Student: The target is a bacterial PDZ domain-containing protein: MQILIYKTDLSVDRAPGWLAPTAPVRLRLEADGSVGAYADRPAGLFGLRPGGPVRIGALTGQARDLLAPALETGAALRVRVVELVPTQLAPDGRARIAVSVWGDPDRLRRLSPLLETLPPSEAEK

The starting minibinder is: MNYLKIFDLLVEYLETEADMYKIMFEKLVKDKKKLKAILKLKKNYKKDLKNLKKKFKKGKISFEEAQAMKDMISAKSTEKYKKIVNQ

A model of the two together, with the target as the first chain:
Amino acid sequence: MQILIYKTDLSVDRAPGWLAPTAPVRLRLEADGSVGAYADRPAGLFGLRPGGPVRIGALTGQARDLLAPALETGAALRVRVVELVPTQLAPDGRARIAVSVWGDPDRLRRLSPLLETLPPSEAEK
Amino acid sequence: MNYLKIFDLLVEYLETEADMYKIMFEKLVKDKKKLKAILKLKKNYKKDLKNLKKKFKKGKISFEEAQAMKDMISAKSTEKYKKIVNQ
Repeated sequence: MQILIYKTDLSVDRAPGWLAPTAPVRLRLEADGSVGAYADRPAGLFGLRPGGPVRIGALTGQARDLLAPALETGAALRVRVVELVPTQLAPDGRARIAVSVWGDPDRLRRLSPLLETLPPSEAEK
Repeated sequence: MNYLKIFDLLVEYLETEADMYKIMFEKLVKDKKKLKAILKLKKNYKKDLKNLKKKFKKGKISFEEAQAMKDMISAKSTEKYKKIVNQ
């Protein structure tokens, strides 16, 4: 895997209090064509409430267009929170969440012509 | 990005959740000895989180180490809770 998108902002639905930088994110192609971003809520104190996926936002614009074909075919992606401004720290009260996306560029080039400008990865082995 | 402030908010989130559960335990746990033990466990959990936050603020551990230690504190507290309720 190599880096495909160094940083892209989400259209934020929510920035939960348990969300932190480095958190893994799962992308999902939704029925309406959006690419939803999900983070895993940890189990509650003492295990009293199971954790689970929570939609924190969506990819939009070019980032959505580049990655949606890969999601249709189940291509492996690694997505992490790389910037986080929680609501409490945001000057306008609107949280910011940005993610990085890692994947296999050769596989994605076959699925998305927009990725043909990306250099081949040498990070594998 | 301000990791100190972010970690303060994460700890505050966990402390708030613990306080919400105090109300639930007082309503639902009928055995007075078990209730006392659970409430002491919650107090110790919050103390451990405060000590972790101090260690991170002093620069003795990284943000990633602080997150791992937070998870460890939660796991140990969960094990103790299970022992209390299964007595």

Tutor: All structures and binding outcomes here are computed, not measured.

Student: In the binder, histidine in place of Glu17, tryptophan in place of Leu41 and tyrosine in place of Lys42: predicted gain, loss or wash?

Tutor: A large loss, with no reliable pose. Glu17, in helix 1, originally forms a salt bridge with target Arg49 and a hydrogen bond to target Leu45's backbone. Leu41, in helix 2, meets target Phe46, which Lys42 grazes. Lost charge or added bulk could be responsible.

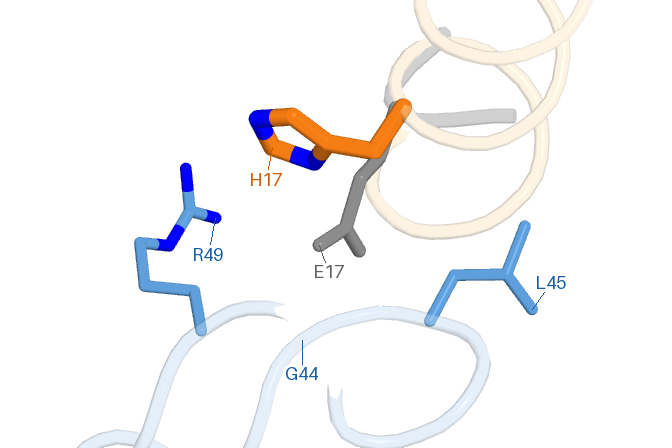
Histidine in place of Glu17, overlaid on the earlier pose near target Leu45 and Arg49, with the old side chain gray, the new orange and the target blue. Here and below, any dashes link polar atoms that lie close in one sampled model; some don't hold up in repeat predictions, and the text doesn't count them.

Student: Is threonine in place of Ile6 a predicted upgrade or downgrade?

Tutor: A steep downgrade, leaving the pose uncertain. Ile6, in helix 1, rests against target Pro21 and Pro86, whose rings probably favor a larger, nonpolar partner.

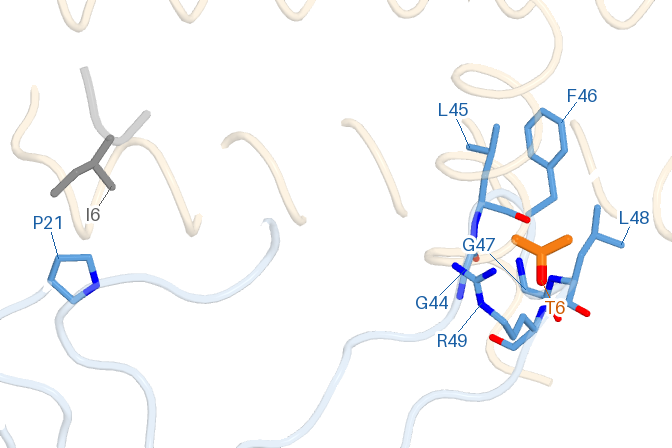
Threonine in place of Ile6, overlaid on the earlier pose, with target Pro21 and Gly44 through Arg49.

Student: Should asparagine in place of Leu10 keep, gain or lose binding?

Tutor: It likely loses a great deal, and no convincing pose emerges. Leu10, in helix 1, lies against target Trp18, and a polar amide presumably covers that ring poorly.

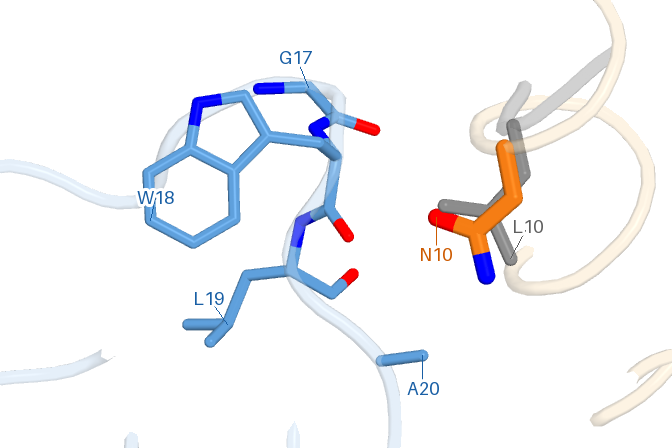
Asparagine in place of Leu10, overlaid on the earlier pose near target Trp18.

Student: With aspartate in place of Asn2, phenylalanine in place of Ser74 and asparagine in place of Thr78, does the modelled binder hold on as well?

Tutor: Yes, and better, so this mutant becomes the reference. In helix 3, Phe74 reaches target Gly44 and Leu45, where serine had no steady contact. Asn78 keeps threonine's contact with target Phe46 and adds a hydrogen bond to its backbone. Loop position 2 has no steady contact either way. No mutation can take sole credit.

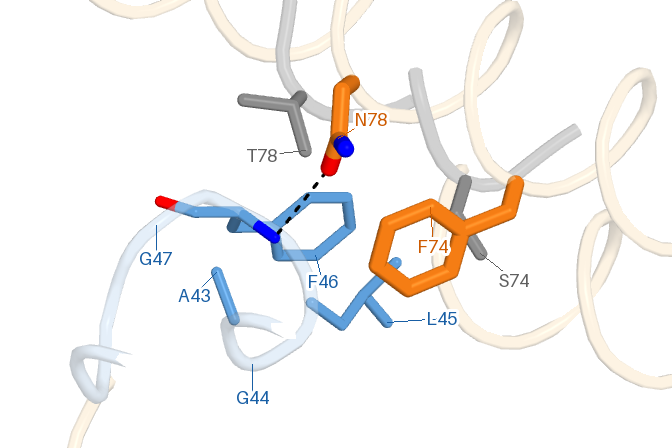
Asparagine in place of Thr78 and phenylalanine in place of Ser74, near target Gly44, Leu45 and Phe46.

Student: On this reference, asparagine in place of Leu10: predicted gain, loss or wash?

Tutor: A loss. Asparagine hydrogen-bonds to the backbone of target Gly17 and Leu19, but gives up leucine's packing against target Trp18 and Ala20. The bonds apparently cannot compensate.

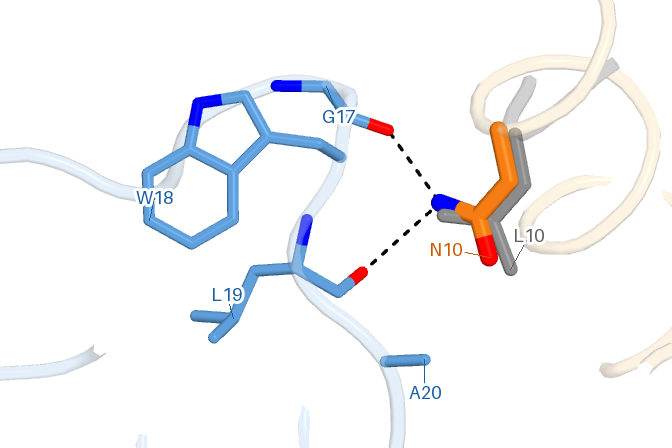
Asparagine in place of Leu10, beside target Gly17 through Ala20.

Student: Lysine in place of Tyr3, arginine in place of Leu9 and glutamate in place of Asn78: predicted upgrade or downgrade?

Tutor: A big downgrade. In helix 1, position 3 lets go of target Pro21, while position 9 trades target Gln88 and Leu89 for backbone hydrogen bonds to target Ala15 and Pro16. Glu78 retains asparagine's contacts, so lost nonpolar packing is a plausible cause.

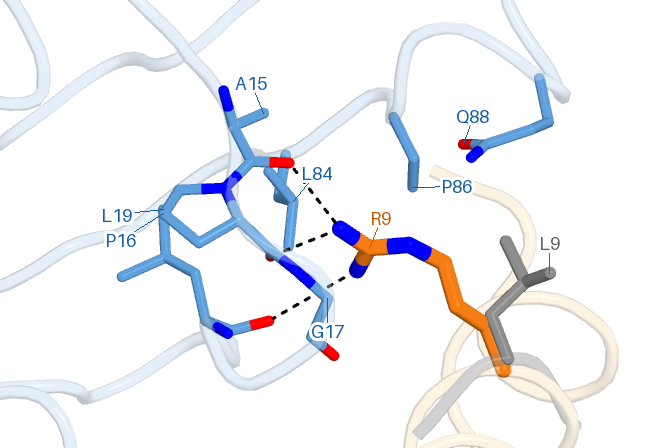
Arginine in place of Leu9, near target Ala15, Pro16 and Pro86.

Student: What is expected of binding with phenylalanine in place of Leu9, leucine in place of Phe25 and isoleucine in place of Leu41?

Tutor: It likely stays about level. Phe9 keeps target Pro86 and Gln88, exchanging Leu89 for Gly17. Leu25, in helix 1, still meets target Phe46 and Leu48, and Ile41 still meets Phe46. Staying hydrophobic seems sufficient here, but the reference is unchanged.

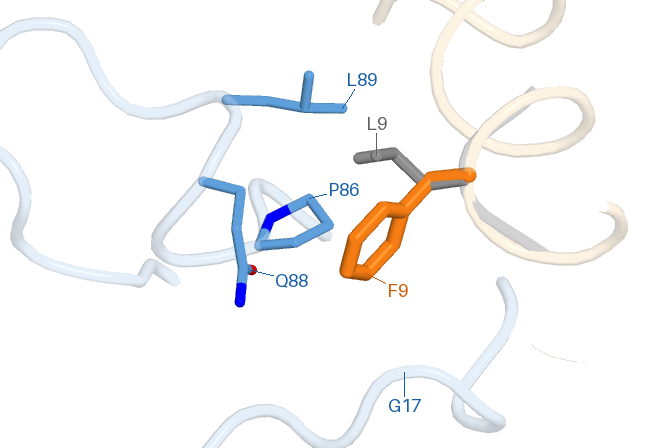
Phenylalanine in place of Leu9, with target Gly17, Pro86, Gln88 and Leu89.

Student: Does the modelled grip survive isoleucine in place of Phe25, tyrosine in place of Phe63 and tryptophan in place of Asn78?

Tutor: No, it weakens greatly. Ile25 keeps its partners, and position 63, in helix 3, still touches target Pro21. Trp78 spreads across target Leu45, Phe46 and Gly47 but loses the backbone hydrogen bond, which may matter, though the mutations aren't separated.

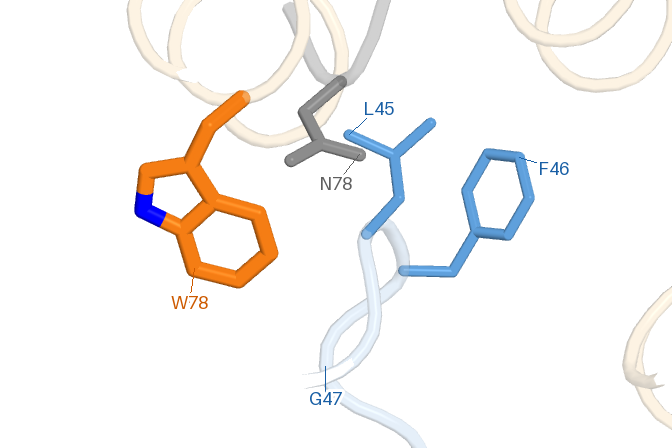
Tryptophan in place of Asn78, beside target Leu45, Phe46 and Gly47.

Student: Glutamate in place of Lys5, phenylalanine in place of Leu10 and methionine in place of Asn78: predicted gain, loss or wash?

Tutor: A heavy loss, without a trustworthy pose. Lys5, in helix 1, had touched target Leu89. Phenylalanine might crowd target Trp18, and methionine cannot replicate asparagine's hydrogen bond, but the cause is unresolved.

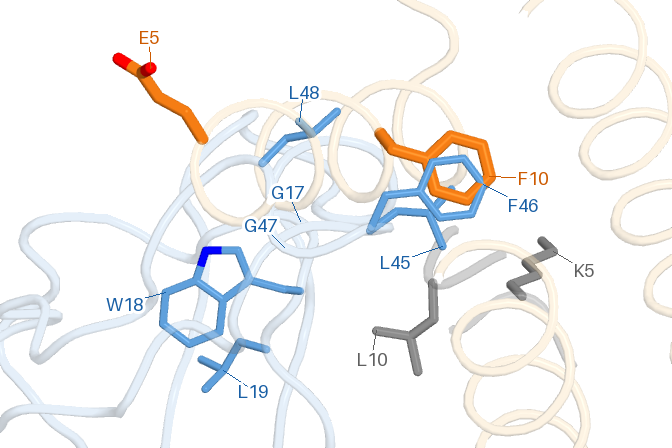
Phenylalanine in place of Leu10 and glutamate in place of Lys5, overlaid on the earlier pose, with target residues including Trp18 and Phe46.

Student: Is valine in place of Phe74 a predicted upgrade or downgrade?

Tutor: Neither, so Phe74 stays. Valine loses target Gly44 and only brushes Leu45, suggesting that the ring's packing is dispensable.

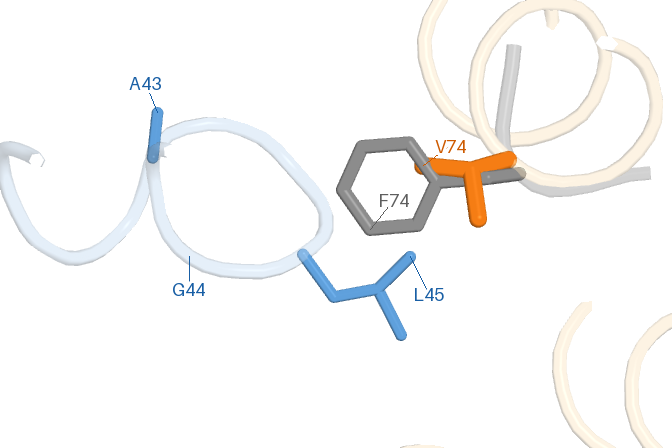
Valine in place of Phe74, near target Gly44 and Leu45.

Student: Should arginine in place of Leu10, lysine in place of Leu41 and glutamine in place of Asn78 keep, gain or lose binding?

Tutor: They likely lose much of it, and the pose is undetermined. Charges replace the leucines facing target Trp18 and Phe46, probably a poor match, while the amide at 78 gets a longer reach.

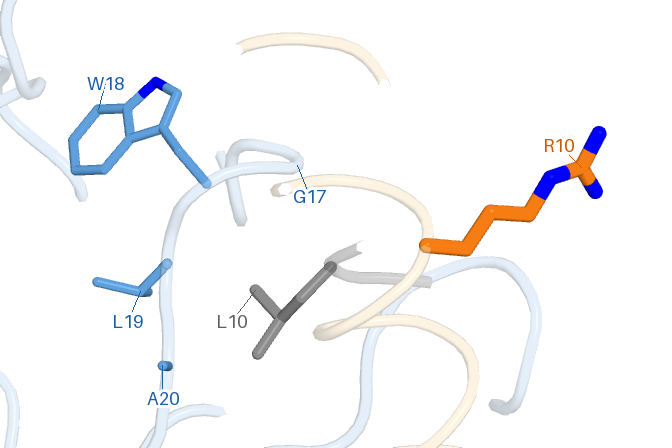
Arginine in place of Leu10, overlaid on the earlier pose near target Trp18 and Ala20.

Student: With only arginine in place of Leu10, does the modelled binder hold on as well?

Tutor: No, far less well. Arginine still touches target Trp18 and Ala20, so the contacts don't explain it. Burying a charge may be the cost.

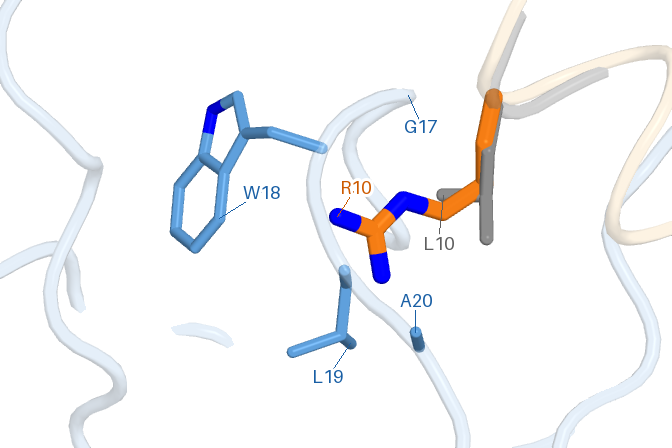
Arginine in place of Leu10, beside target Trp18 and Ala20.

Student: Glycine in place of Ile6, tryptophan in place of Leu41 and tyrosine in place of Phe74: predicted gain, loss or wash?

Tutor: A large loss, with no dependable pose. Glycine removes the side chain facing the target's two prolines and can loosen helices. That fits the threonine result, though added bulk near target Phe46 or Leu45 could contribute.

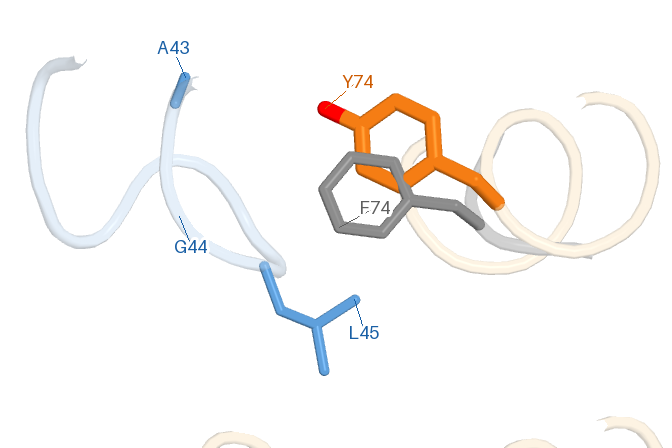
Tyrosine in place of Phe74, overlaid on the earlier pose near target Gly44 and Leu45.

Student: Tyrosine in place of Leu9, phenylalanine in place of Ala18 and asparagine in place of Phe25: predicted upgrade or downgrade?

Tutor: A severe downgrade, and the pose is unclear. Within helix 1, position 9 gains a polar ring near target Pro86, and position 18 grows where alanine just skimmed target Leu45. Asn25 may poorly suit the greasy target Phe46 and Leu48.

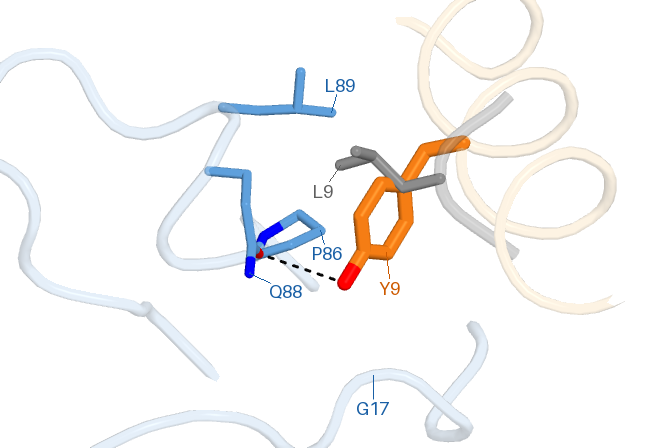
Tyrosine in place of Leu9, overlaid on the earlier pose near target Pro86, Gln88 and Leu89.

Student: Should valine in place of Tyr21 keep, gain or lose binding?

Tutor: It likely gains, and becomes the reference. This helix 1 position switches from target Leu45 and Leu48 to Phe46, which binder Ile38 in helix 2 now also touches. The smaller side chain perhaps lets that ring settle between the helices.

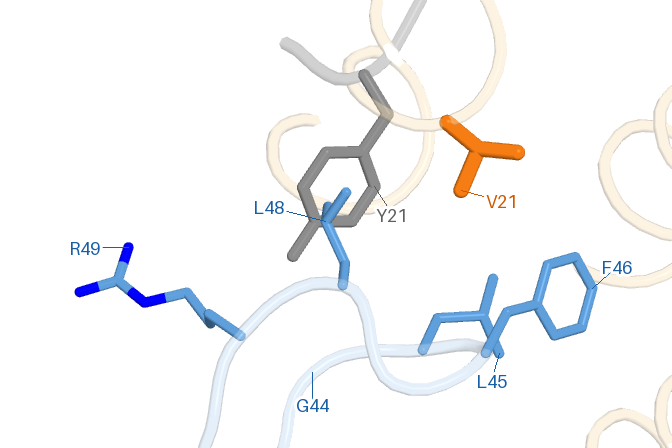
Valine in place of Tyr21, near target Leu45, Phe46 and Leu48.

Student: Does the modelled grip survive arginine in place of Leu9, isoleucine in place of Glu17 and methionine in place of Phe25?

Tutor: No, it is much weaker, with no credible pose. The original residues meet the target's Pro86 patch, Gly44 and Phe46, respectively. Charge at position 9 is again a suspect, but isn't isolated.

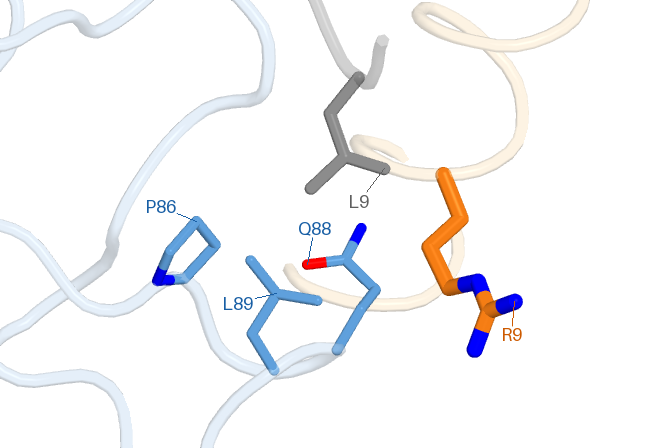
Arginine in place of Leu9, overlaid on the earlier pose near target Pro86, Gln88 and Leu89.

Student: Methionine in place of Gln67: predicted gain, loss or wash?

Tutor: A wash, so Gln67 stays. In helix 3, glutamine skims target Ala20 and Pro21. Methionine settles against Ala20, but binder Leu10 loses that contact and binder Glu17 loses target Gly44, perhaps cancelling any benefit.

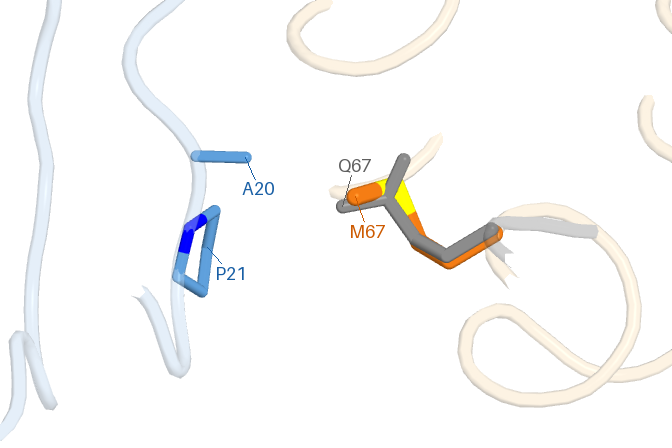
Methionine in place of Gln67, near target Ala20 and Pro21.

Student: Which design is best overall?

Tutor: The one carrying Asp2, Val21, Phe74 and Asn78, predicted to bind far better than the start, with a confidently modelled interface: MDYLKIFDLLVEYLETEADMVKIMFEKLVKDKKKLKAILKLKKNYKKDLKNLKKKFKKGKISFEEAQAMKDMIFAKSNEKYKKIVNQ

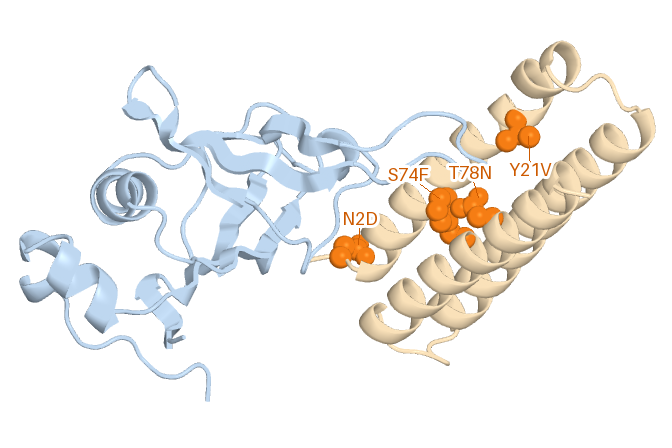
The final complex, with the target pale blue, the binder pale orange and side chains differing from the start as orange spheres.

Student: What does this target want from a binder?

Tutor: The predictions favor nonpolar cover for two regions. In one, binder Ile6 meets target Pro21 and Pro86, and binder Leu10 meets target Trp18 and Ala20, with leucine or phenylalanine at 9 alongside. In the other, target Phe46 is surrounded by binder Val21, Phe25, Ile38, Leu41 and Tyr81, while binder Asn78 hydrogen-bonds to its backbone. Compact valine beats tyrosine at 21, and positions 67 and 74 have some latitude.

They disfavor threonine at 6 and asparagine or arginine at 10, even when new hydrogen bonds form. Arginine at 9, tryptophan at 41 and replacements for Asn78 also warrant caution, though they appear only alongside other mutations.